Researcher: The target is a peptidase S24/S26A/S26B/S26C domain-containing protein from Erythrobacteraceae, possibly just one domain of it.

Its sequence is: MLELGYGMGGTFLDGVDPGEVIEHFPRAFVRMFTSAPEQLLCFSHGIGDSMYPTIGDRDVLLIDRSRDTISVNDQIWVLSVGGIGMVKRVRMGGGKVTLLSDNENVPDYDPGDDELQIIGRVVAVVRRI

The starting binder is a nanobody: QVQLVESGGGLVQAGGSLRLSCAVSGRTVSSLSMGWFRQAPGKEREFVAGIMKRSKIIYVADSAKGRFTISRDNAKNSVYLQMDSLKPEDTALYYCAASGSNSGFNFEDEDSYDYWGQGTQVTVSS

Folding the sequences together gives this model.
Amino acid sequence: MLELGYGMGGTFLDGVDPGEVIEHFPRAFVRMFTSAPEQLLCFSHGIGDSMYPTIGDRDVLLIDRSRDTISVNDQIWVLSVGGIGMVKRVRMGGGKVTLLSDNENVPDYDPGDDELQIIGRVVAVVRRI
Amino acid sequence: QVQLVESGGGLVQAGGSLRLSCAVSGRTVSSLSMGWFRQAPGKEREFVAGIMKRSKIIYVADSAKGRFTISRDNAKNSVYLQMDSLKPEDTALYYCAASGSNSGFNFEDEDSYDYWGQGTQVTVSS
């Protein structure tokens, strides 16, 4: 069993109570998605509706904090932009980097001159059906 | 005041590797978006690879994907271009470039960059 903490601390999930919550995950399950050390893994719930329908309100996110470099298109990342946490799909094209919202009703985001910090990669989304 | 000095160019056989370095002075390298460009004789200068300021978001031209890797070393205040599987068509003068702003920034657009080095020659023989 692996012990995973909730979120990445308070800064990127400012709308979430950062109280220390630890859940136990089967090792075999986690290792289907990532080989990262346990202390570099965390879990979260869906964050707003910007990634709907890819990520829903009740979904559990497995986040790999060992991933700190974005060089592959269309992966989903947890980011802090100007101190505000968000979950976005990152696309690089036409010479530009865009933070995409999967929800058609939520605008994409251009990071511009804001301080951008890579928190981790979303490596799994687990949904109750 | 920002100065960029490239090094590491040279002659290499096809299939070989080189690592180019860009030493930055006058400003912390992490405060700059950095790019590598190259210009072959008789051709326009073209974008190769770039790395965004304050982050490790990397943009690589299609011609270099899978072969070239850009990285930043904050301790040495430098940016590197690791070039693997070199081909004769990679022969060019390679330039390091930098920008202090991401507003309206486009990695592939030379006009987005404020500072330029003098270039280092890479020659790939067959």

Where does it sit?

Modeller: On the target strands carrying M92, G93, K96, V97 and L116 to I118, and on the loops at D68 to S71, G94 to G95 and P111 to D113. The nanobody reaches them through its CDR2 and CDR3 loops. Numbering runs sequentially along each chain, with no antibody scheme. Every structure here, and every gain, loss or tie, is computed rather than measured.

Researcher: How does K56R, in CDR2, change binding?

Modeller: It leaves predicted binding about as it is. Like lysine, arginine lies against target D68 and T69, forms a salt bridge with D68 and makes a backbone hydrogen bond with I70. Either long, positive side chain seems to suit this acidic spot. Binder N102 gains a hydrogen bond to the target's G112 backbone, without evident benefit. The working design, meaning the best so far, keeps K56.

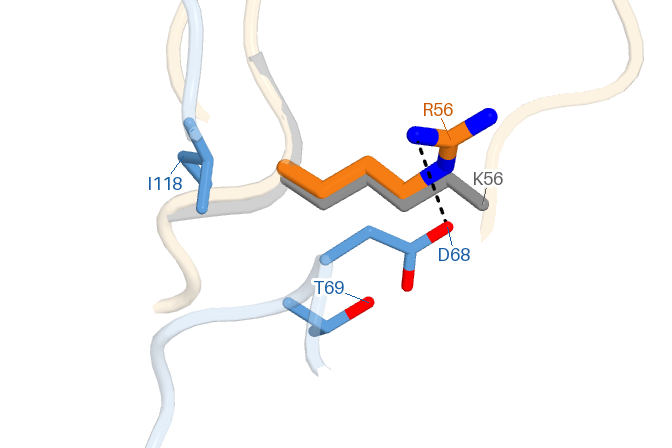
K56R beside target D68, T69 and I118, with the old side chain gray, the new one orange and target residues blue. These views use one predicted model apiece and draw its polar contacts as dashes; the description keeps to bonds found in a majority of the models.

Researcher: Is I57M, next door, an upgrade or a downgrade?

Modeller: A large predicted downgrade. The isoleucine nestles against target I70, V97 and L116, whereas the methionine candidate cannot be placed reliably on the target. Both are hydrophobic, so this patch may need isoleucine's compact, branched shape. I57 stays.

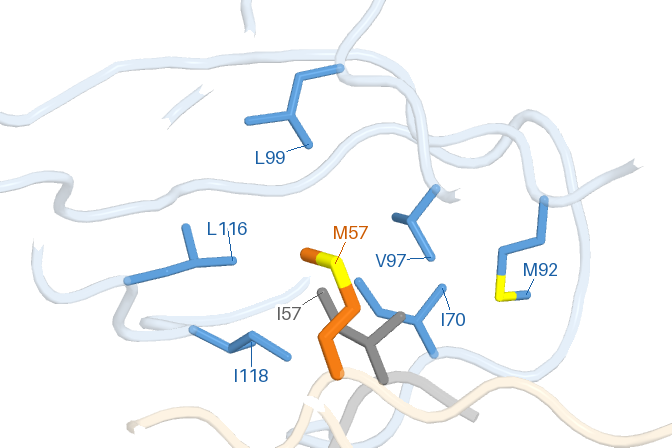
I57M among target I70, M92, V97, L99, L116 and I118.

Researcher: Which direction does affinity move with F107Y, in CDR3?

Modeller: Upward, in the prediction. Tyrosine keeps phenylalanine's backbone hydrogen bond with target G95 and adds contact with V97. The hydroxyl-bearing ring may settle more snugly against that strand. F107Y joins the working design.

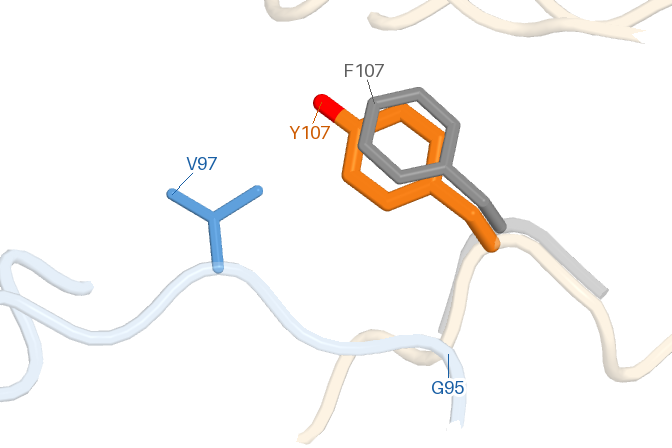
F107Y beside target G95 and V97.

Researcher: Could K56Y strengthen binding?

Modeller: No, it is expected to weaken binding sharply. Lysine pairs with target D68 and touches T69, but with tyrosine no dependable bound arrangement emerges. A neutral ring cannot form the salt bridge that lysine and arginine share, which is a plausible cause. K56 stays.

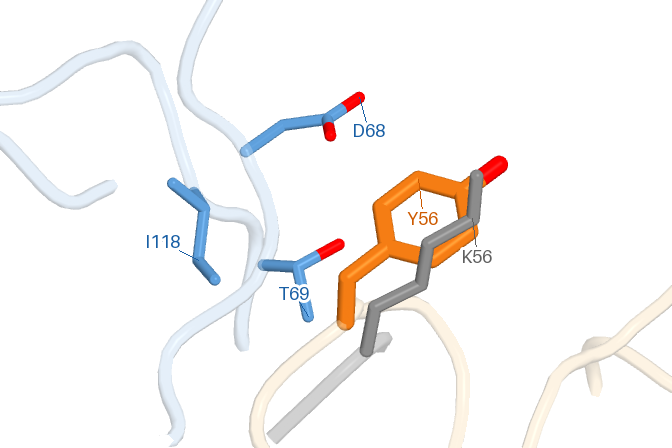
K56Y near target D68, T69 and I118.

Researcher: Is K56V an upgrade over the working design?

Modeller: No, it is a steep computed downgrade, and the binder's placement becomes uncertain. Valine has neither lysine's reach nor its charge for target D68. With a small and a large neutral residue both faring badly, I infer that length and positive charge matter here. The lysine remains.

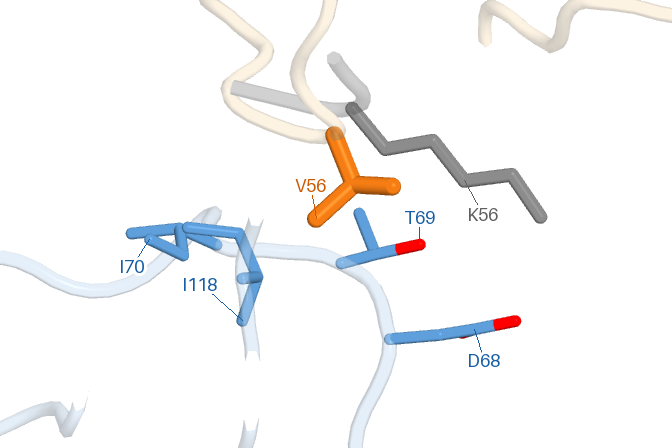
K56V near target D68, T69, I70 and I118.

Researcher: Does Y107L represent an improvement?

Modeller: No, a large predicted regression. Tyrosine bonds to target G95 through its backbone and leans on V97, while the leucine candidate gives no trustworthy complex. Leucine has the same backbone groups, so the flat ring common to phenylalanine and tyrosine probably helps seat the loop. Y107 is retained.

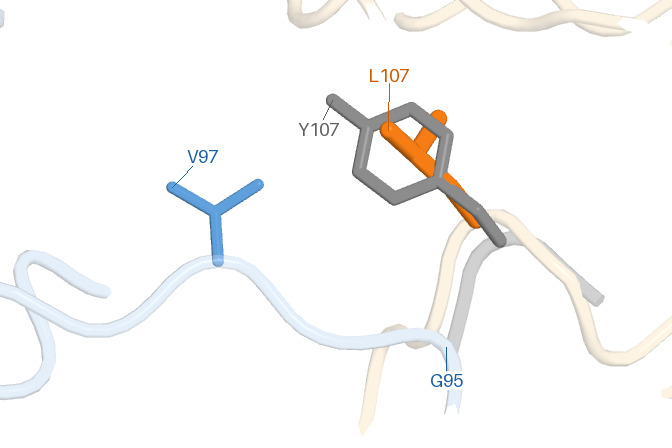
Y107L laid onto the earlier design's pose, with target G95 and V97.

Researcher: What does Y59W, in CDR2, do to binding?

Modeller: It badly erodes predicted binding. Tyrosine lies along target M92, G93, G95 and K96 and hydrogen-bonds to the backbone from G93 to G95, which glycine leaves accessible. With tryptophan, the binding mode is unresolved. Its larger ring, lacking the hydroxyl, may fit this turn poorly. Y59 stays.

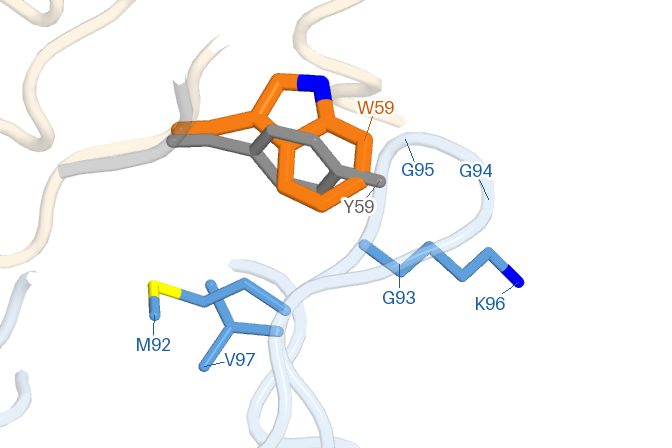
Y59W beside the target stretch from M92 to V97.

Researcher: Is the I58Q candidate an upgrade or a downgrade?

Modeller: A severe downgrade, as modelled. This CDR2 isoleucine rests on target T69 and S71 while its backbone bonds with that of I70. The glutamine candidate has no reliable fit to inspect. Perhaps isoleucine's branching favors the extended backbone needed for that pairing, which flexible, polar glutamine supports less well. I58 is kept.

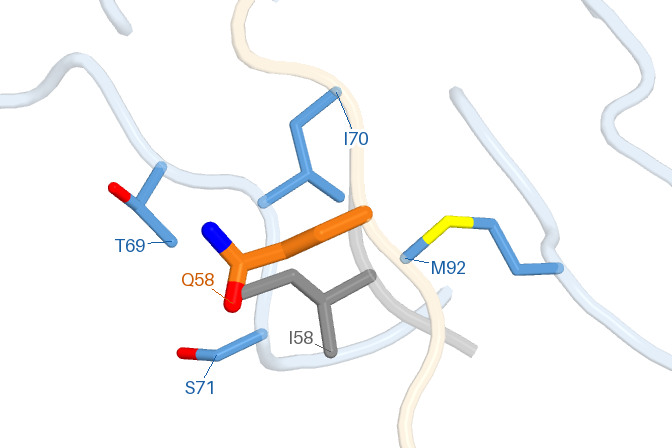
I58Q with target T69, I70, S71 and M92.

Researcher: Which way does affinity go with Y59R?

Modeller: Far downward, by prediction. Tyrosine's fit along the target's glycine-rich turn gives way to a complex too uncertain to read. Arginine can donate hydrogen bonds and tryptophan is aromatic, yet neither serves, suggesting that tyrosine's particular size and shape matter. The working design keeps Y59.

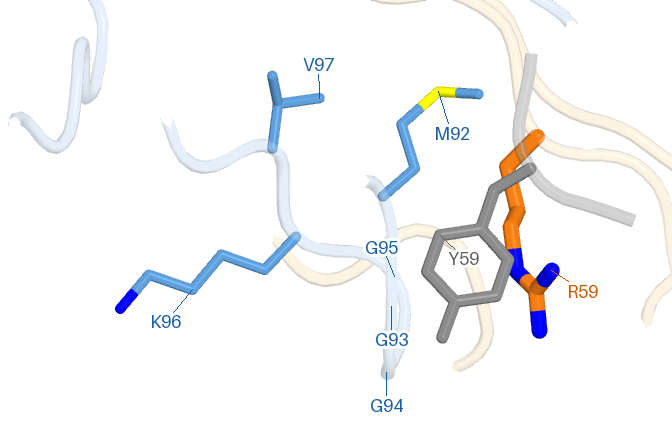
Y59R alongside target M92 through V97.

Researcher: Could S55G, in CDR2, boost binding?

Modeller: No, it is predicted to reduce binding greatly, leaving no convincing placement. Serine only grazes target L116, so that contact hardly explains so large a drop. Glycine may make the loop too flexible to hold its neighbors in position. The substitution is dropped.

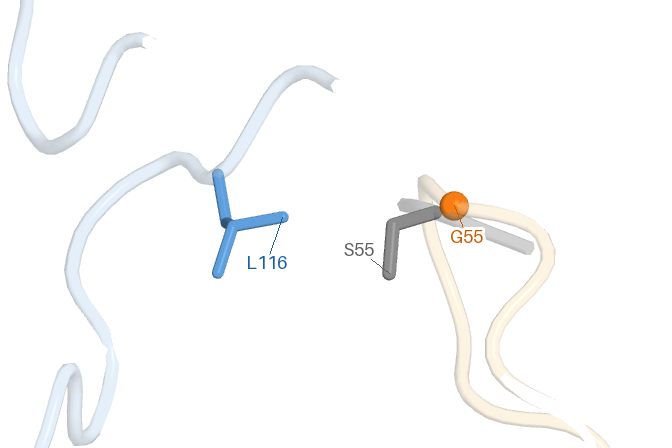
S55G near target L116.

Researcher: Is F105Y, in CDR3, an upgrade over the working design?

Modeller: No, a predicted downgrade. Phenylalanine brushes target G95 and K96, and tyrosine brushes only G95. Elsewhere, binder Y59 loses contact with target G93 and its hydrogen bonds to the G94 and G95 backbone, while gaining contact with V97. Binder Y107 picks up target K96. The added hydroxyl may act indirectly by shifting nearby residues, though the cause is unclear. F105 stays.

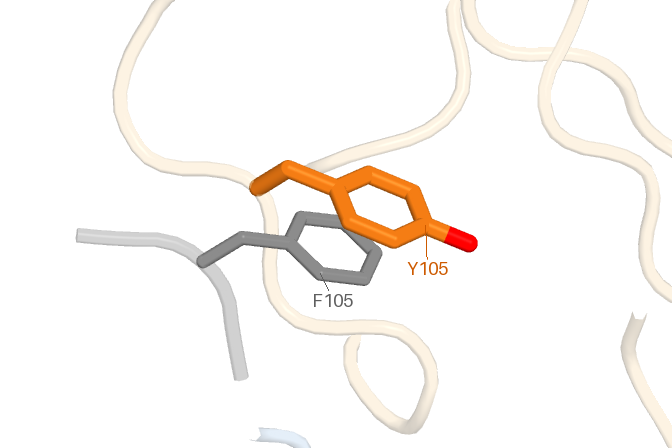
F105Y, with no target residue close enough to be drawn.

Researcher: Does S55V improve binding?

Modeller: Yes, it is a large predicted improvement. Where serine scarcely reaches target L116, valine packs against it. Trading a hydroxyl for a branched hydrocarbon plausibly covers that leucine better, and may stiffen the loop where glycine would loosen it. The gain comes despite lost contacts between binder R54 and target E115, binder I57 and target L116, and binder Y107 and target V97. S55V is carried forward with F107Y.

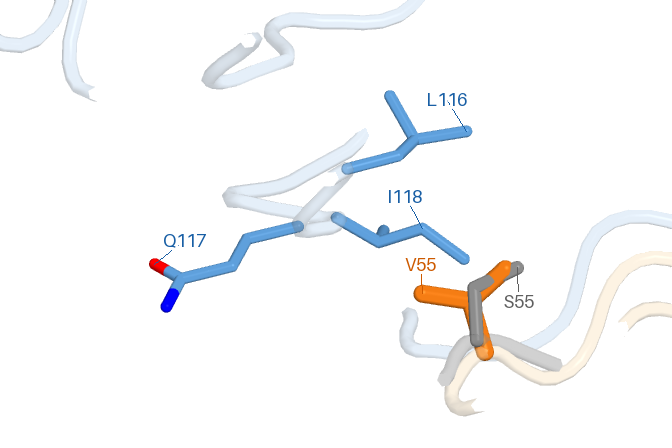
S55V beside target L116, Q117 and I118.

Researcher: Briefly, how does M52W, in CDR2, change binding?

Modeller: It boosts predicted binding. Methionine touches target V97, while tryptophan spans V97, P111, G112 and L116. Its broad ring seems to fill the largely nonpolar space between strands and loop. Binder K53, V55 and Y59 also gain contact with target D113, Q117 and V97, respectively. Y59 gives up the same glycine contacts as with F105Y, so losing them need not be harmful in itself. M52W enters the working design.

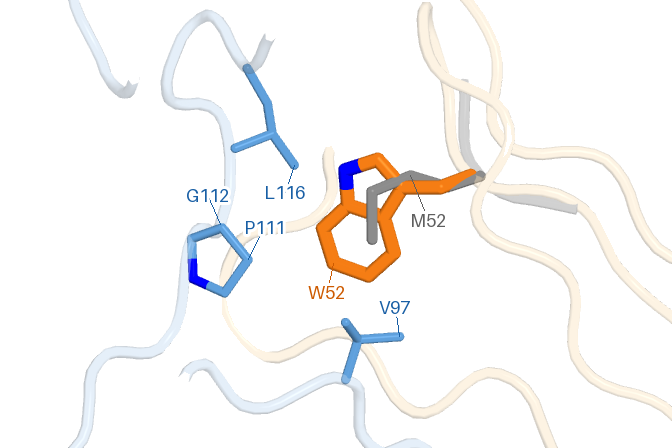
M52W among target V97, P111, G112 and L116.

Researcher: Is K53H, beside it, an upgrade or a downgrade?

Modeller: Neither; the prediction is a sideways move. Histidine still touches target D113 but trades lysine's salt bridge for a hydrogen bond to the G112 backbone. Binder R54 regains target E115, and binder Y59 shifts from target V97 back to G95. Meanwhile, binder S101 and F105 lose hydrogen bonds to target D113 and K96, respectively. These changes may roughly cancel, and K53 stays.

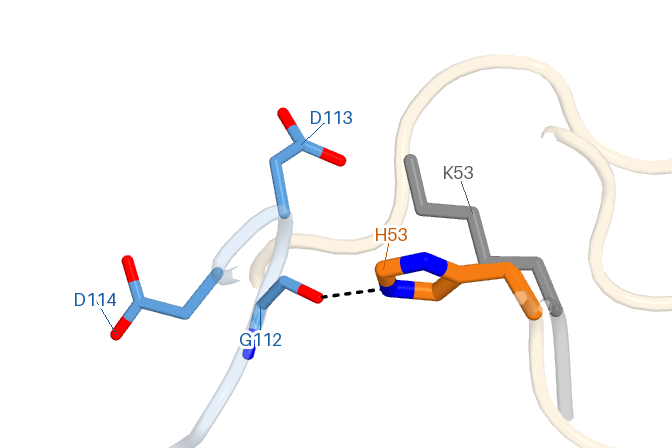
K53H near target G112, D113 and D114.

Researcher: Where does affinity move with N102R, in CDR3?

Modeller: Steeply downward, as computed. Asparagine sits against target G112 and bonds to D113 through its own backbone. Arginine only skims D113, despite their opposite charges. Binder W52 also loses target G112, and binder K53 stops packing against D113, although binder N106 gains a hydrogen bond to the target's G94 backbone. Arginine is probably too bulky for this close approach. N102 is kept.

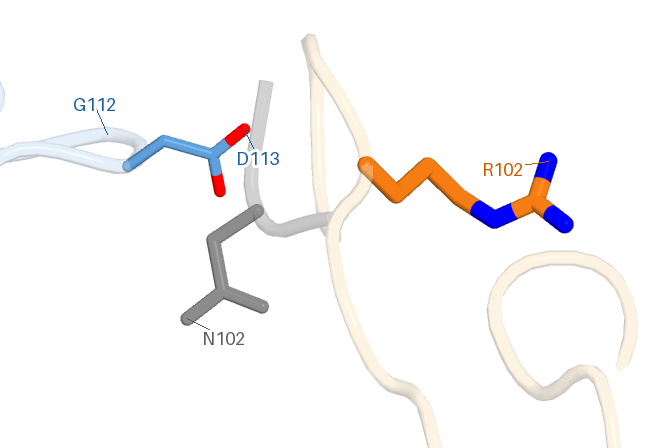
N102R beside target G112 and D113.

Researcher: Could S99A, also in CDR3, strengthen binding?

Modeller: No, binding is expected to stay about level. Neither serine nor alanine makes lasting contact with the target, so the hydroxyl appears to matter little to the interface. The working design keeps S99.

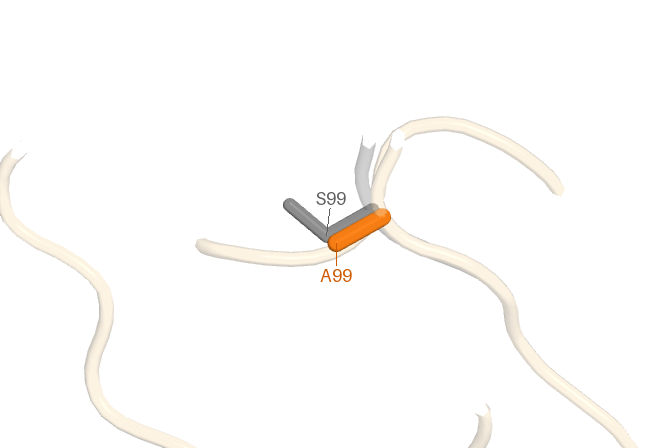
S99A, with no target residue near enough to be shown.

Researcher: Which design comes out best overall?

Modeller: M52W+S55V+F107Y. It is predicted to bind far better than the starting nanobody, and its interface is modelled with confidence.

Its sequence is: QVQLVESGGGLVQAGGSLRLSCAVSGRTVSSLSMGWFRQAPGKEREFVAGIWKRVKIIYVADSAKGRFTISRDNAKNSVYLQMDSLKPEDTALYYCAASGSNSGFNYEDEDSYDYWGQGTQVTVSS

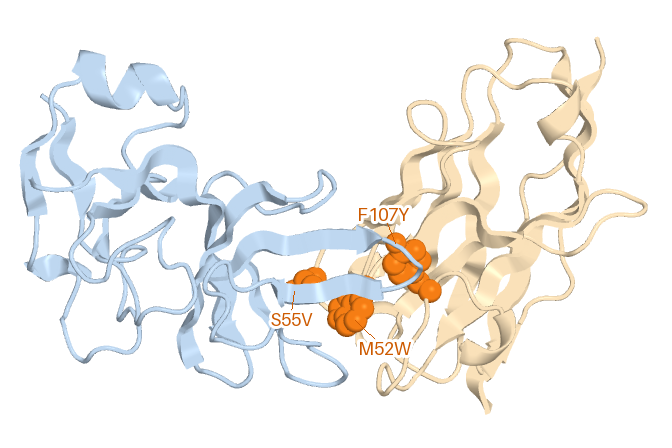
The whole final complex, with the target pale blue, the binder pale orange and side chains that differ from the start as orange spheres.

Researcher: What does this target want from a binder?

Modeller: The predictions favor a closely fitted hydrophobic center in CDR2. That means a broad aromatic at binder position 52 over target V97, P111, G112 and L116, a small branched hydrophobe at 55 against target L116 to I118, isoleucine at 57 against target I70, M92 and V97, and tyrosine at 59 against target M92 and V97.

Polar contacts surround that center. The backbones of binder 56 and 58 pair with target I70, with isoleucine favored at 58 and lysine or arginine at 56 to meet target D68. Binder K53, S101 and N102 hold target D113, and histidine is tolerated at 53. Binder 107 favors an aromatic ring, preferably tyrosine, which in the final model lies along target G95 to V97 and hydrogen-bonds to the backbone of G93 and G95.

The predictions argue against neutral replacements at binder 56, glycine at 55, methionine at 57, glutamine at 58, tryptophan or arginine at 59, arginine at 102, tyrosine at 105 and leucine at 107. They favor adding nonpolar contact where there is room, while preserving the charge at 56 and the backbone pairing.